Client: What is the starting design, and how does it sit on its target?

Consultant: It is a 63-residue minibinder against an Abi-alpha family protein from Butyricicoccus.

Target: MVKEWMNTPWAQEAHQASLNSLMEAARSGEQVHPAFASMAVELDEIDRVLLDQLREQRIAVLDCCLSRMTRDKTFAGRKEAEHGTEIPLVSHMTMIMPQDGDYEHVQAALDNLQRMNLIAVRMQTESKAPADVANNIYEDIYLLFEQVVERTRQQIVQQHPQYKERSVRLYAGEIVLTALGSRFLRVCKW

Starting binder: MLSEEDYEEDMKLYRKIVEKRLKEYLEEGDEEGRRLAEEYLREIGEFSKNLFKVLEEIYKRFE

Predicted starting complex, target first:
């Protein structure tokens, strides 16, 4: 299965370009880890799109889950998601959606890139995002879709009453290059 | 599932949120504010499109 996938014409061109780039870097005296050639030929087209974006900037991600609200008997009365009770609906959704890809293909690419330790995903511990451009996006997305997310929850609960005490929660995060990912991308191009 | 009235209401809210944030970035009139505004506008637009697609798929899983 993986071997058949790697034999497509687009994969061969990208793989050859990457291998040529690694050889040229080695000839110029740069440190090229022996594993980089193997990593380069294990990249899907979507993996390469994500890495190309990461050359420029981090990628915002969003997690969506059904969370059970705890009943807090304190005077504050604030509710928090119960630890270990969240039902994941969407994990690490990115703003990057290749024309031929879908959510599952992007998820597989993220898994592959994390397996190689080329990227890391950093999720916030709360729904509130820190103050910078990517985090303002999540805050504004959260405000925008509060209505849409609640309608989605109501439709789910209508058919699945066991979820009536749950709410839809959005968690902000980001994908960043690891140190290894940065070194790889310095010498590997396509 | 999503009526045309719901869509128009969502787009009205989207414009309101985005315009408020853009005013904040552009308040000082400097180049950094303009750069941040441009980055914000591009990213919020892409993220919103992806989120709507995914939420539609989520609902279908629970049908």
């Amino acid at each position: 299965m993986v071997k058949e996938w790697m034999n497509t014409p687009w994969a061969q061109e990208a793989h050859q370009a990457s291998l040529n780039s690694l050889m040229e870097a080695a000839r110029s005296g740069e440190q090229v880890h022996p594993a980089f050639a193997s990593m380069a030929v294990e990249l899907d087209e979507i993996d390469r799109v994500l890495l190309d974006q990461l050359r420029e900037q981090r990628i915002a991600v969003l997690d969506c889950c059904l969370s059970r609200m705890t009943r807090d008997k304190t005077f504050a009365g604030r509710k928090e998601a119960e630890h270990g009770t969240e039902i994941p609906l969407v994990s690490h959704m990115t703003m990057i959606m290749p024309q031929d890809g879908d959510y599952e293909h992007v998820q597989a690419a993220l898994d592959n890139l994390q397996r190689m330790n080329l990227i890391a995903v950093r999720m916030q511990t709360e729904s509130k995002a820190p103050a910078d451009v990517a985090n303002n996006i999540y805050e504004d997305i959260y405000l925008l879709f509060e209505q849409v997310v609640e309608r989605t929850r109501q439709q789910i609960v209508q058919q699945h009453p066991q979820y009536k005490e749950r709410s839809v929660r959005l968690y902000a995060g980001e994908i960043v290059l690891t140190a290894l990912g940065s070194r790889f991308l310095r010498v590997c191009k396509w | 599932m999503l009526s045309e009235e719901d869509y128009e209401e969502d787009m009205k809210l989207y414009r309101k949120i985005v315009e408020k944030r853009l005013k904040e970035y552009l308040e000082e009139g400097d180049e950094e504010g303009r750069r941040l505004a441009e980055e914000y506008l591009r990213e919020i637009g892409e993220f919103s499109k992806n989120l709507f697609k995914v939420l539609e798929e989520i609902y279908k899983r629970f049908e």

The binder's first helix lies along the target helix running from Asn136 to Ile156. Its second helix meets that helix too, along with the strand and loop from Leu89 to Met97. All structures and outcomes here are computed predictions, with no laboratory measurement behind them.

Client: What happens if the binder's leucine 2 goes to methionine?

Consultant: It ranks about the same, so Leu2 stays. Either side chain only grazes the target's Arg151 from a loop, probably leaving little to gain or lose.

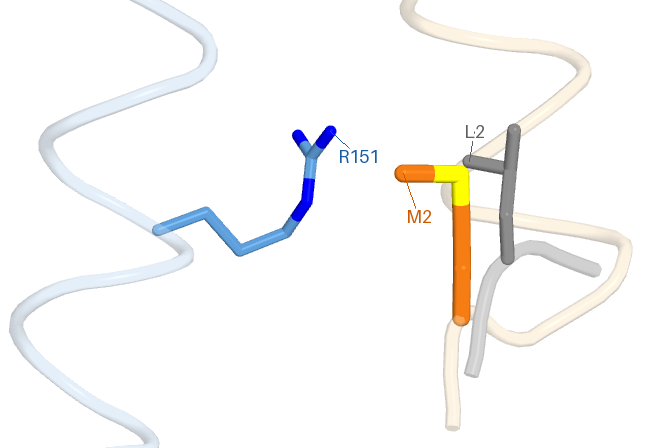
Leucine 2 to methionine beside target Arg151, with the old side chain gray, the new one orange and target residues blue. These views use one predicted model apiece and draw its polar contacts as dashes; a bond that most other predictions lack is treated as absent in the text.

Client: And phenylalanine 62 to glutamate?

Consultant: That ranks far worse and is dropped. Phe62 nestles among the target's Leu89, Ile156 and Tyr163, and its backbone hydrogen-bonds to His160. With glutamate, the binder cannot be placed reliably. A charge probably suits this greasy patch poorly.

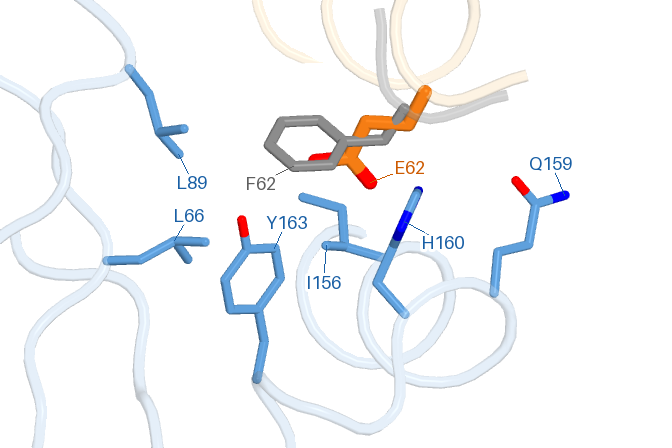
Phenylalanine 62 to glutamate, overlaid on the earlier pose, near target Leu89, Ile156, His160 and Tyr163.

Client: What about leucine 13 to isoleucine with glutamate 57 to lysine?

Consultant: This is expected to be a stronger binder and becomes the running best. Position 13, in the first helix, trades the target's Leu144 for Gln147, Val148 and Arg151. In the second helix, Glu57 hardly reaches the target's Tyr103, whereas lysine forms a salt bridge with its Glu104. Either replacement could help, and this step cannot separate them.

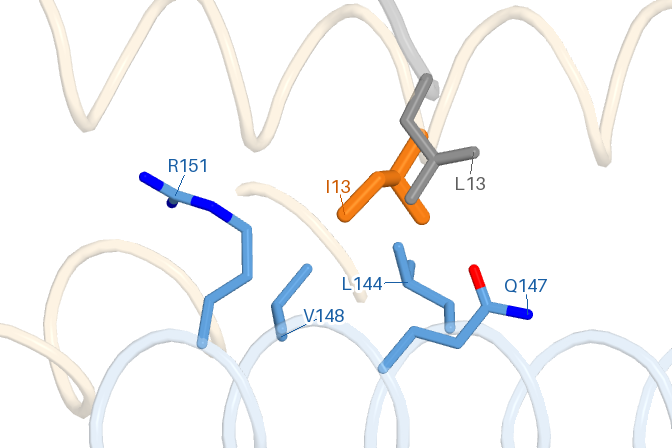
Leucine 13 to isoleucine, with the old binder overlaid on the new pose, near target Leu144, Gln147, Val148 and Arg151.

Client: How does asparagine 50 to glutamine fare?

Consultant: It ranks better and joins the running best. Asn50 rests against the target's Met93 and Met97. Glutamine keeps Met97, exchanges Met93 for Asp102, and hydrogen-bonds to the backbone of Gly101 and Tyr103. Its extra carbon seems to bring the amide within reach of those partners.

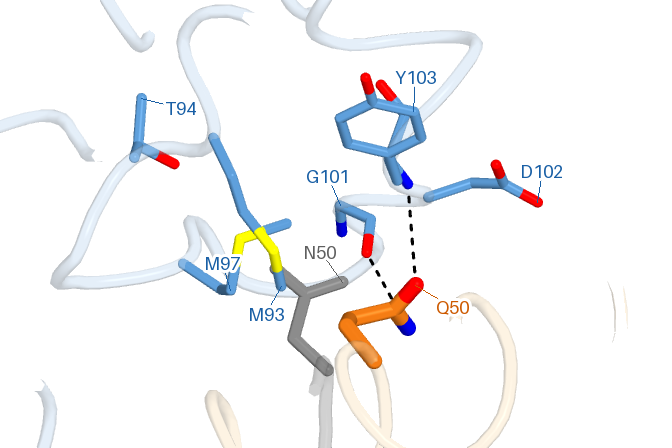
Asparagine 50 to glutamine among target Met93, Met97, Gly101, Asp102 and Tyr103.

Client: Suppose arginine 61 goes to isoleucine and phenylalanine 62 to methionine?

Consultant: The pair ranks far worse, and neither is kept. Arg61 hydrogen-bonds to the backbone of the target's Pro88, while isoleucine simply leans on Leu89. Met62 retains the target's Ile156 and Tyr163 and adds Leu66 and Arg153, but loses Leu89 and the His160 hydrogen bond. The lost bonds or the missing ring could be responsible.

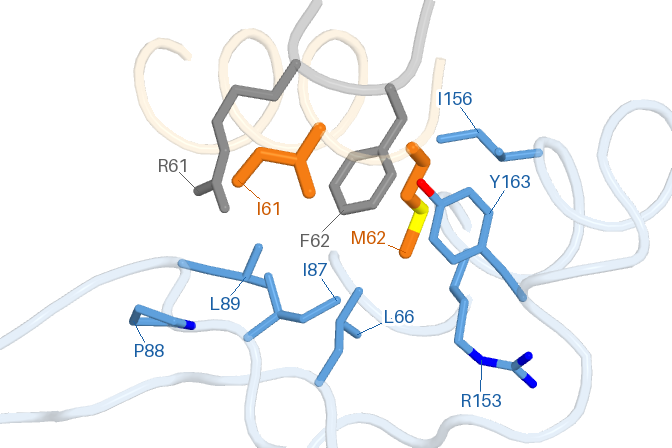
Arginine 61 to isoleucine and phenylalanine 62 to methionine, near target Pro88, Leu89, Ile156 and Tyr163.

Client: What does leucine 55 to tryptophan do?

Consultant: A much weaker binder is expected, so it is set aside. Leu55, in the second helix, touches the target's Val148 and Val149. Tryptophan keeps Val149 and reaches Leu89 and Phe145, while the first helix's contacts shift. The bulky ring may disturb how both helices sit.

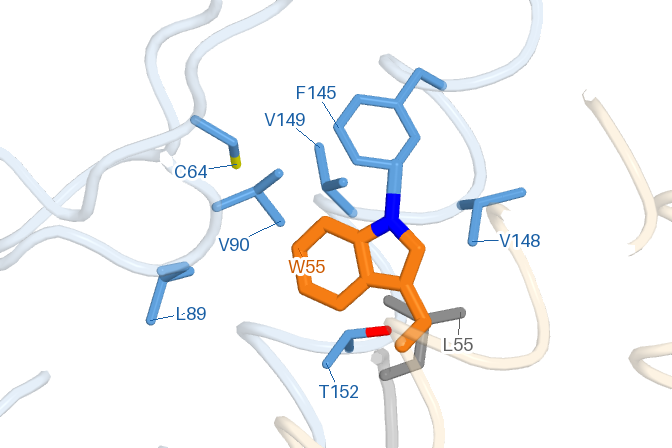
Leucine 55 to tryptophan near target Leu89, Phe145, Val148 and Val149.

Client: And phenylalanine 47 to isoleucine with phenylalanine 52 to glutamine?

Consultant: Together they rank worse, leaving the running best unchanged. Phe47 spans the target's Met93, Thr94, Met95, Ile141 and Phe145, of which isoleucine reaches only Met95 and Ile141. Phe52 just brushes the target's Val148, and glutamine finds no lasting partner. An underfilled hydrophobic site at 47 is the likelier cause, though neither replacement is isolated.

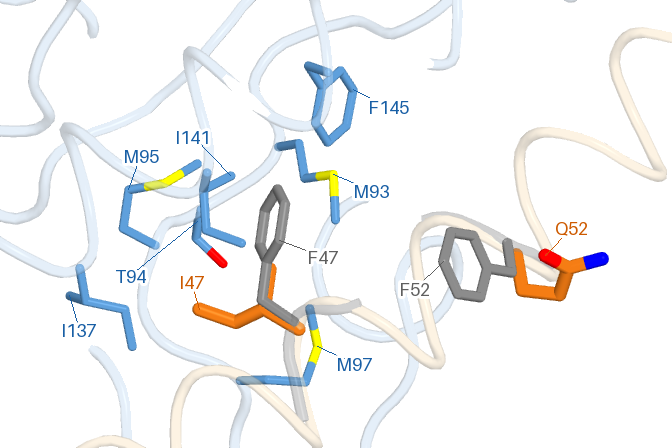
Phenylalanine 47 to isoleucine and phenylalanine 52 to glutamine, with target Met93, Met95, Ile141 and Phe145.

Client: What comes of arginine 21 to glutamine?

Consultant: It ranks far worse and is discarded. From the first helix, Arg21 lies against the target's Asn136 and forms salt bridges with Glu139 and Asp140. The glutamine variant has no dependable placement, suggesting that a shorter, neutral side chain cannot substitute at this acidic patch.

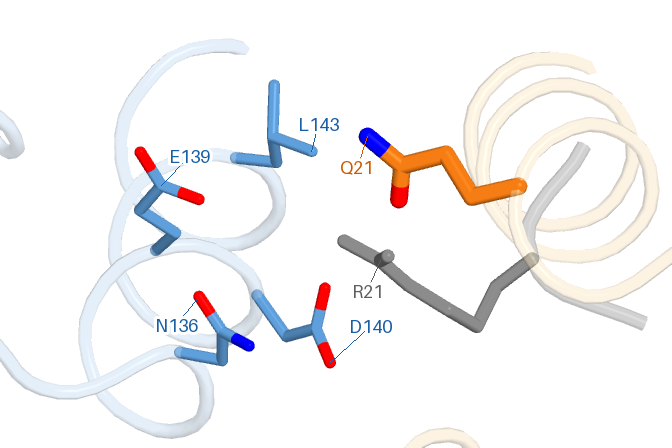
Arginine 21 to glutamine near target Asn136, Glu139 and Asp140.

Client: How about leucine 2 to methionine together with aspartate 10 to asparagine?

Consultant: The ranking is essentially unchanged, and neither is adopted. Leu2 now skims the target's Thr152 and Gln155, while methionine makes no consistent contact. Asn10 keeps aspartate's contact with the target's Val148 and turns the Arg151 salt bridge into a hydrogen bond, which apparently serves about as well.

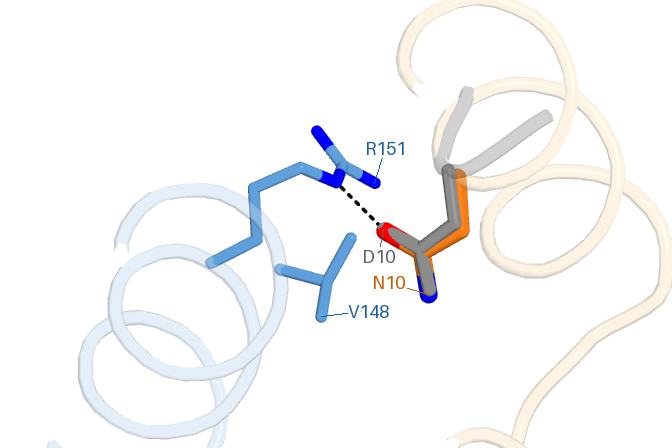
Aspartate 10 to asparagine beside target Val148 and Arg151.

Client: What if isoleucine 17 goes to alanine?

Consultant: Expect a much weaker binder, so Ile17 stays. It sits against the target's Asp140, Leu143 and Leu144, and alanine holds none of those contacts. Its lone methyl group presumably leaves a gap beside the leucines.

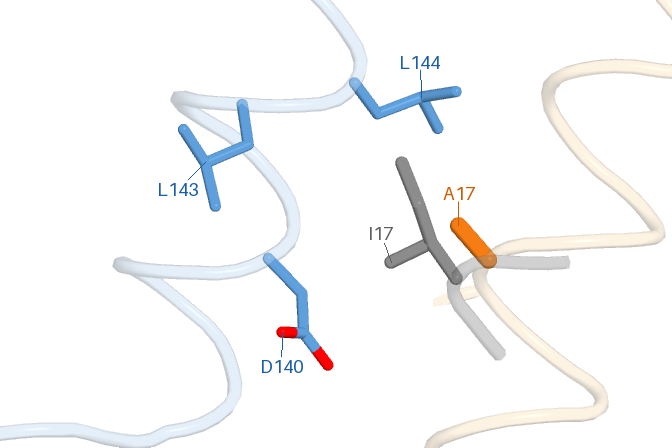
Isoleucine 17 to alanine near target Asp140, Leu143 and Leu144.

Client: And isoleucine 17 to tryptophan?

Consultant: This also ranks far worse and is dropped. The prediction no longer settles on an arrangement, so the new contacts are unknown. With both alanine and tryptophan faring poorly, the site seems to need a medium-sized hydrophobic side chain.

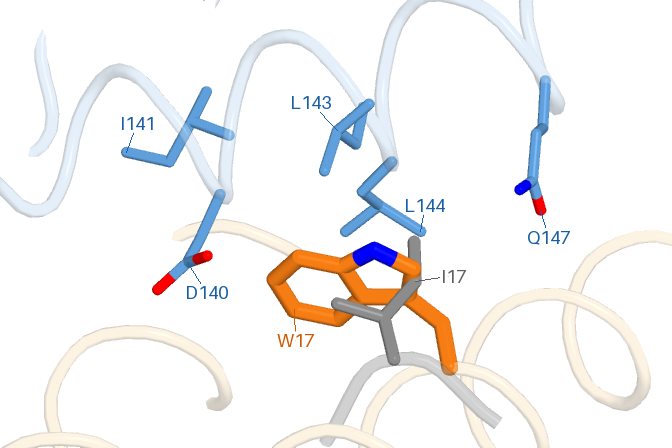
Isoleucine 17 to tryptophan near target Asp140, Leu143, Leu144 and Gln147.

Client: Where does leucine 55 to valine come out?

Consultant: It is expected to be a stronger binder and becomes the running best. Valine gives up the target's Val148 and Val149 for Thr152, and the binder's Phe52 now settles against Val148. Given the tryptophan result, less bulk here may let the second helix sit more comfortably.

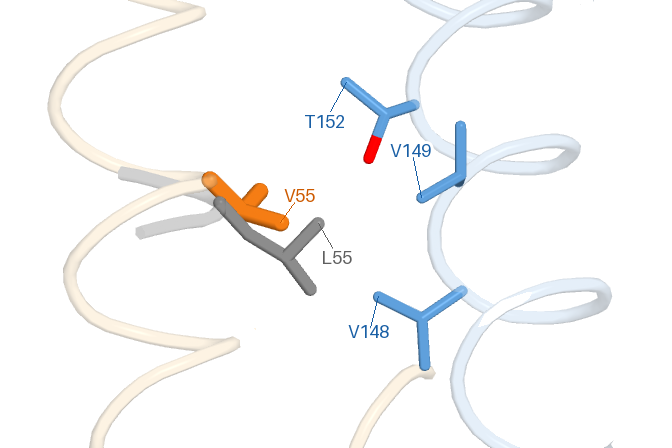
Leucine 55 to valine near target Val148, Val149 and Thr152.

Client: What about arginine 21 to aspartate?

Consultant: That ranks far worse, and Arg21 remains. Arginine touches the target's Asn136 and pairs with Asp140, whereas aspartate leaves the binder's position uncertain. Like glutamine, it removes the positive charge, and it probably adds repulsion from the acidic patch.

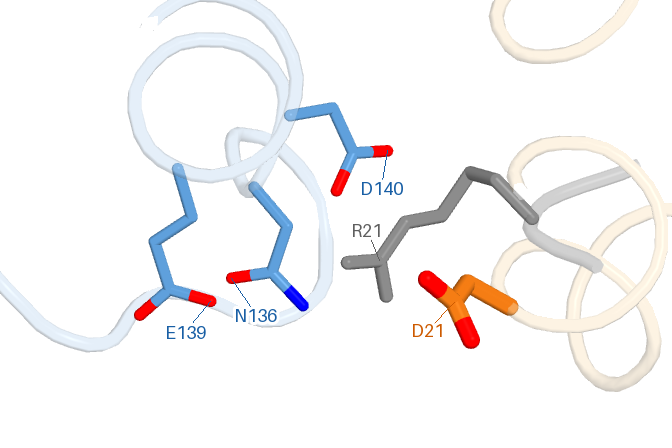
Arginine 21 to aspartate, overlaid on the earlier pose, near target Asn136, Glu139 and Asp140.

Client: What happens when isoleucine 13 goes back to leucine?

Consultant: The design ranks far worse, so isoleucine is retained. Ile13 touches the target's Gln147 and Val148, while leucine keeps Gln147 but exchanges Val148 for Leu144. The binder's Asp6 also loses a backbone hydrogen bond to the target's Arg151. This step isolates position 13 and suggests that branching near the backbone fits better, though these modest shifts don't fully explain so large a drop.

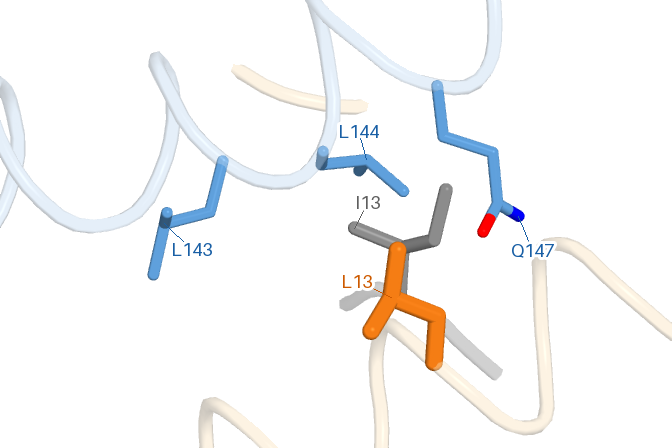
Isoleucine 13 to leucine, with the old binder overlaid on the new pose, near target Leu143, Leu144 and Gln147.

Client: And tyrosine 40 to leucine with glutamate 43 to isoleucine?

Consultant: A much weaker binder is predicted, and both are discarded. In the second helix, Tyr40 covers the target's Ile137 and hydrogen-bonds to Asp140, while Glu43 lies against Ile96 and Ile137. The variant has no trustworthy placement. Losing tyrosine's ring and hydroxyl may matter, but either replacement could be the cause.

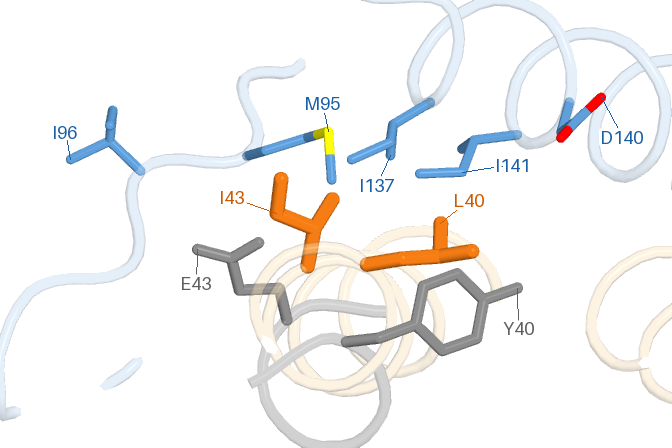
Tyrosine 40 to leucine and glutamate 43 to isoleucine near target Ile96, Ile137 and Asp140.

Client: How does aspartate 10 to arginine do?

Consultant: It ranks worse and is not kept. Arginine still touches the target's Val148, but the Arg151 salt bridge gives way to a hydrogen bond with Gln155. Since neutral asparagine appears tolerated, the trouble is probably a long, positive side chain beside Arg151.

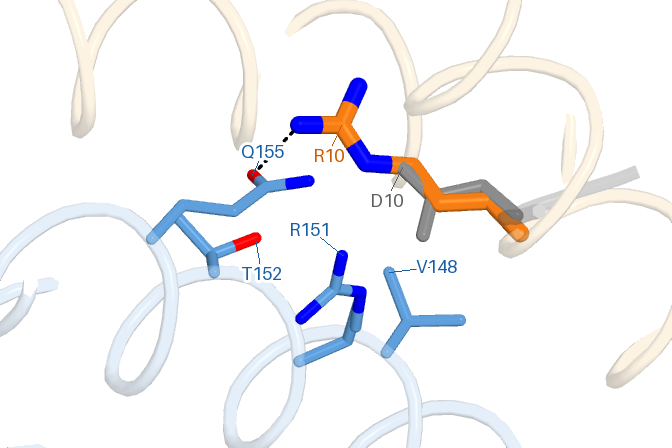
Aspartate 10 to arginine near target Val148, Arg151 and Gln155.

Client: Which design is best overall?

Consultant: The one carrying leucine 13 to isoleucine, asparagine 50 to glutamine, leucine 55 to valine and glutamate 57 to lysine. It ranks far better than the start, and its interface is predicted with confidence.

Final binder: MLSEEDYEEDMKIYRKIVEKRLKEYLEEGDEEGRRLAEEYLREIGEFSKQLFKVVEKIYKRFE

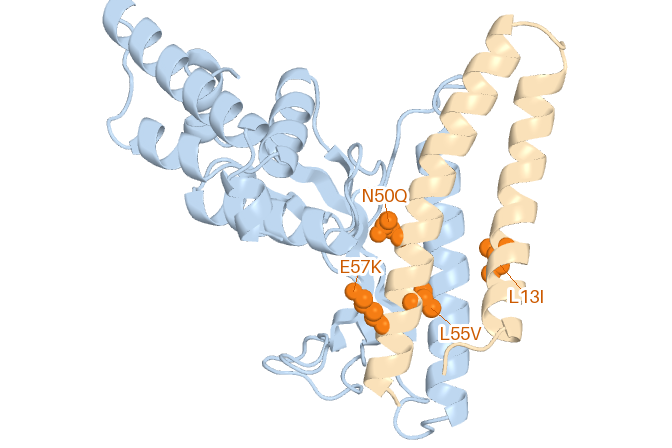
The final complex, with the target pale blue, the binder pale orange and side chains that differ from the start as orange spheres.

Client: So what does this target want from a binder?

Consultant: The predictions favor closely fitted hydrophobic side chains: isoleucine at binder positions 13 and 17 along the target's helix, compact valine at 55, and Phe62 against the target's Leu89, Ile156 and Tyr163. They also favor complementary polar groups: Arg21 facing the target's Asp140, aspartate or asparagine at 10 facing its Arg151, and Gln50 reaching its backbone at Tyr103. The binder's Tyr40, Glu43, Phe47, Lys57 and Arg61 look worth keeping, though their evidence comes from paired replacements.

The predictions argue against tryptophan at 17 or 55, alanine at 17, leucine at 13, a negative charge at 62, a positive one at 10, and removing the positive charge at 21.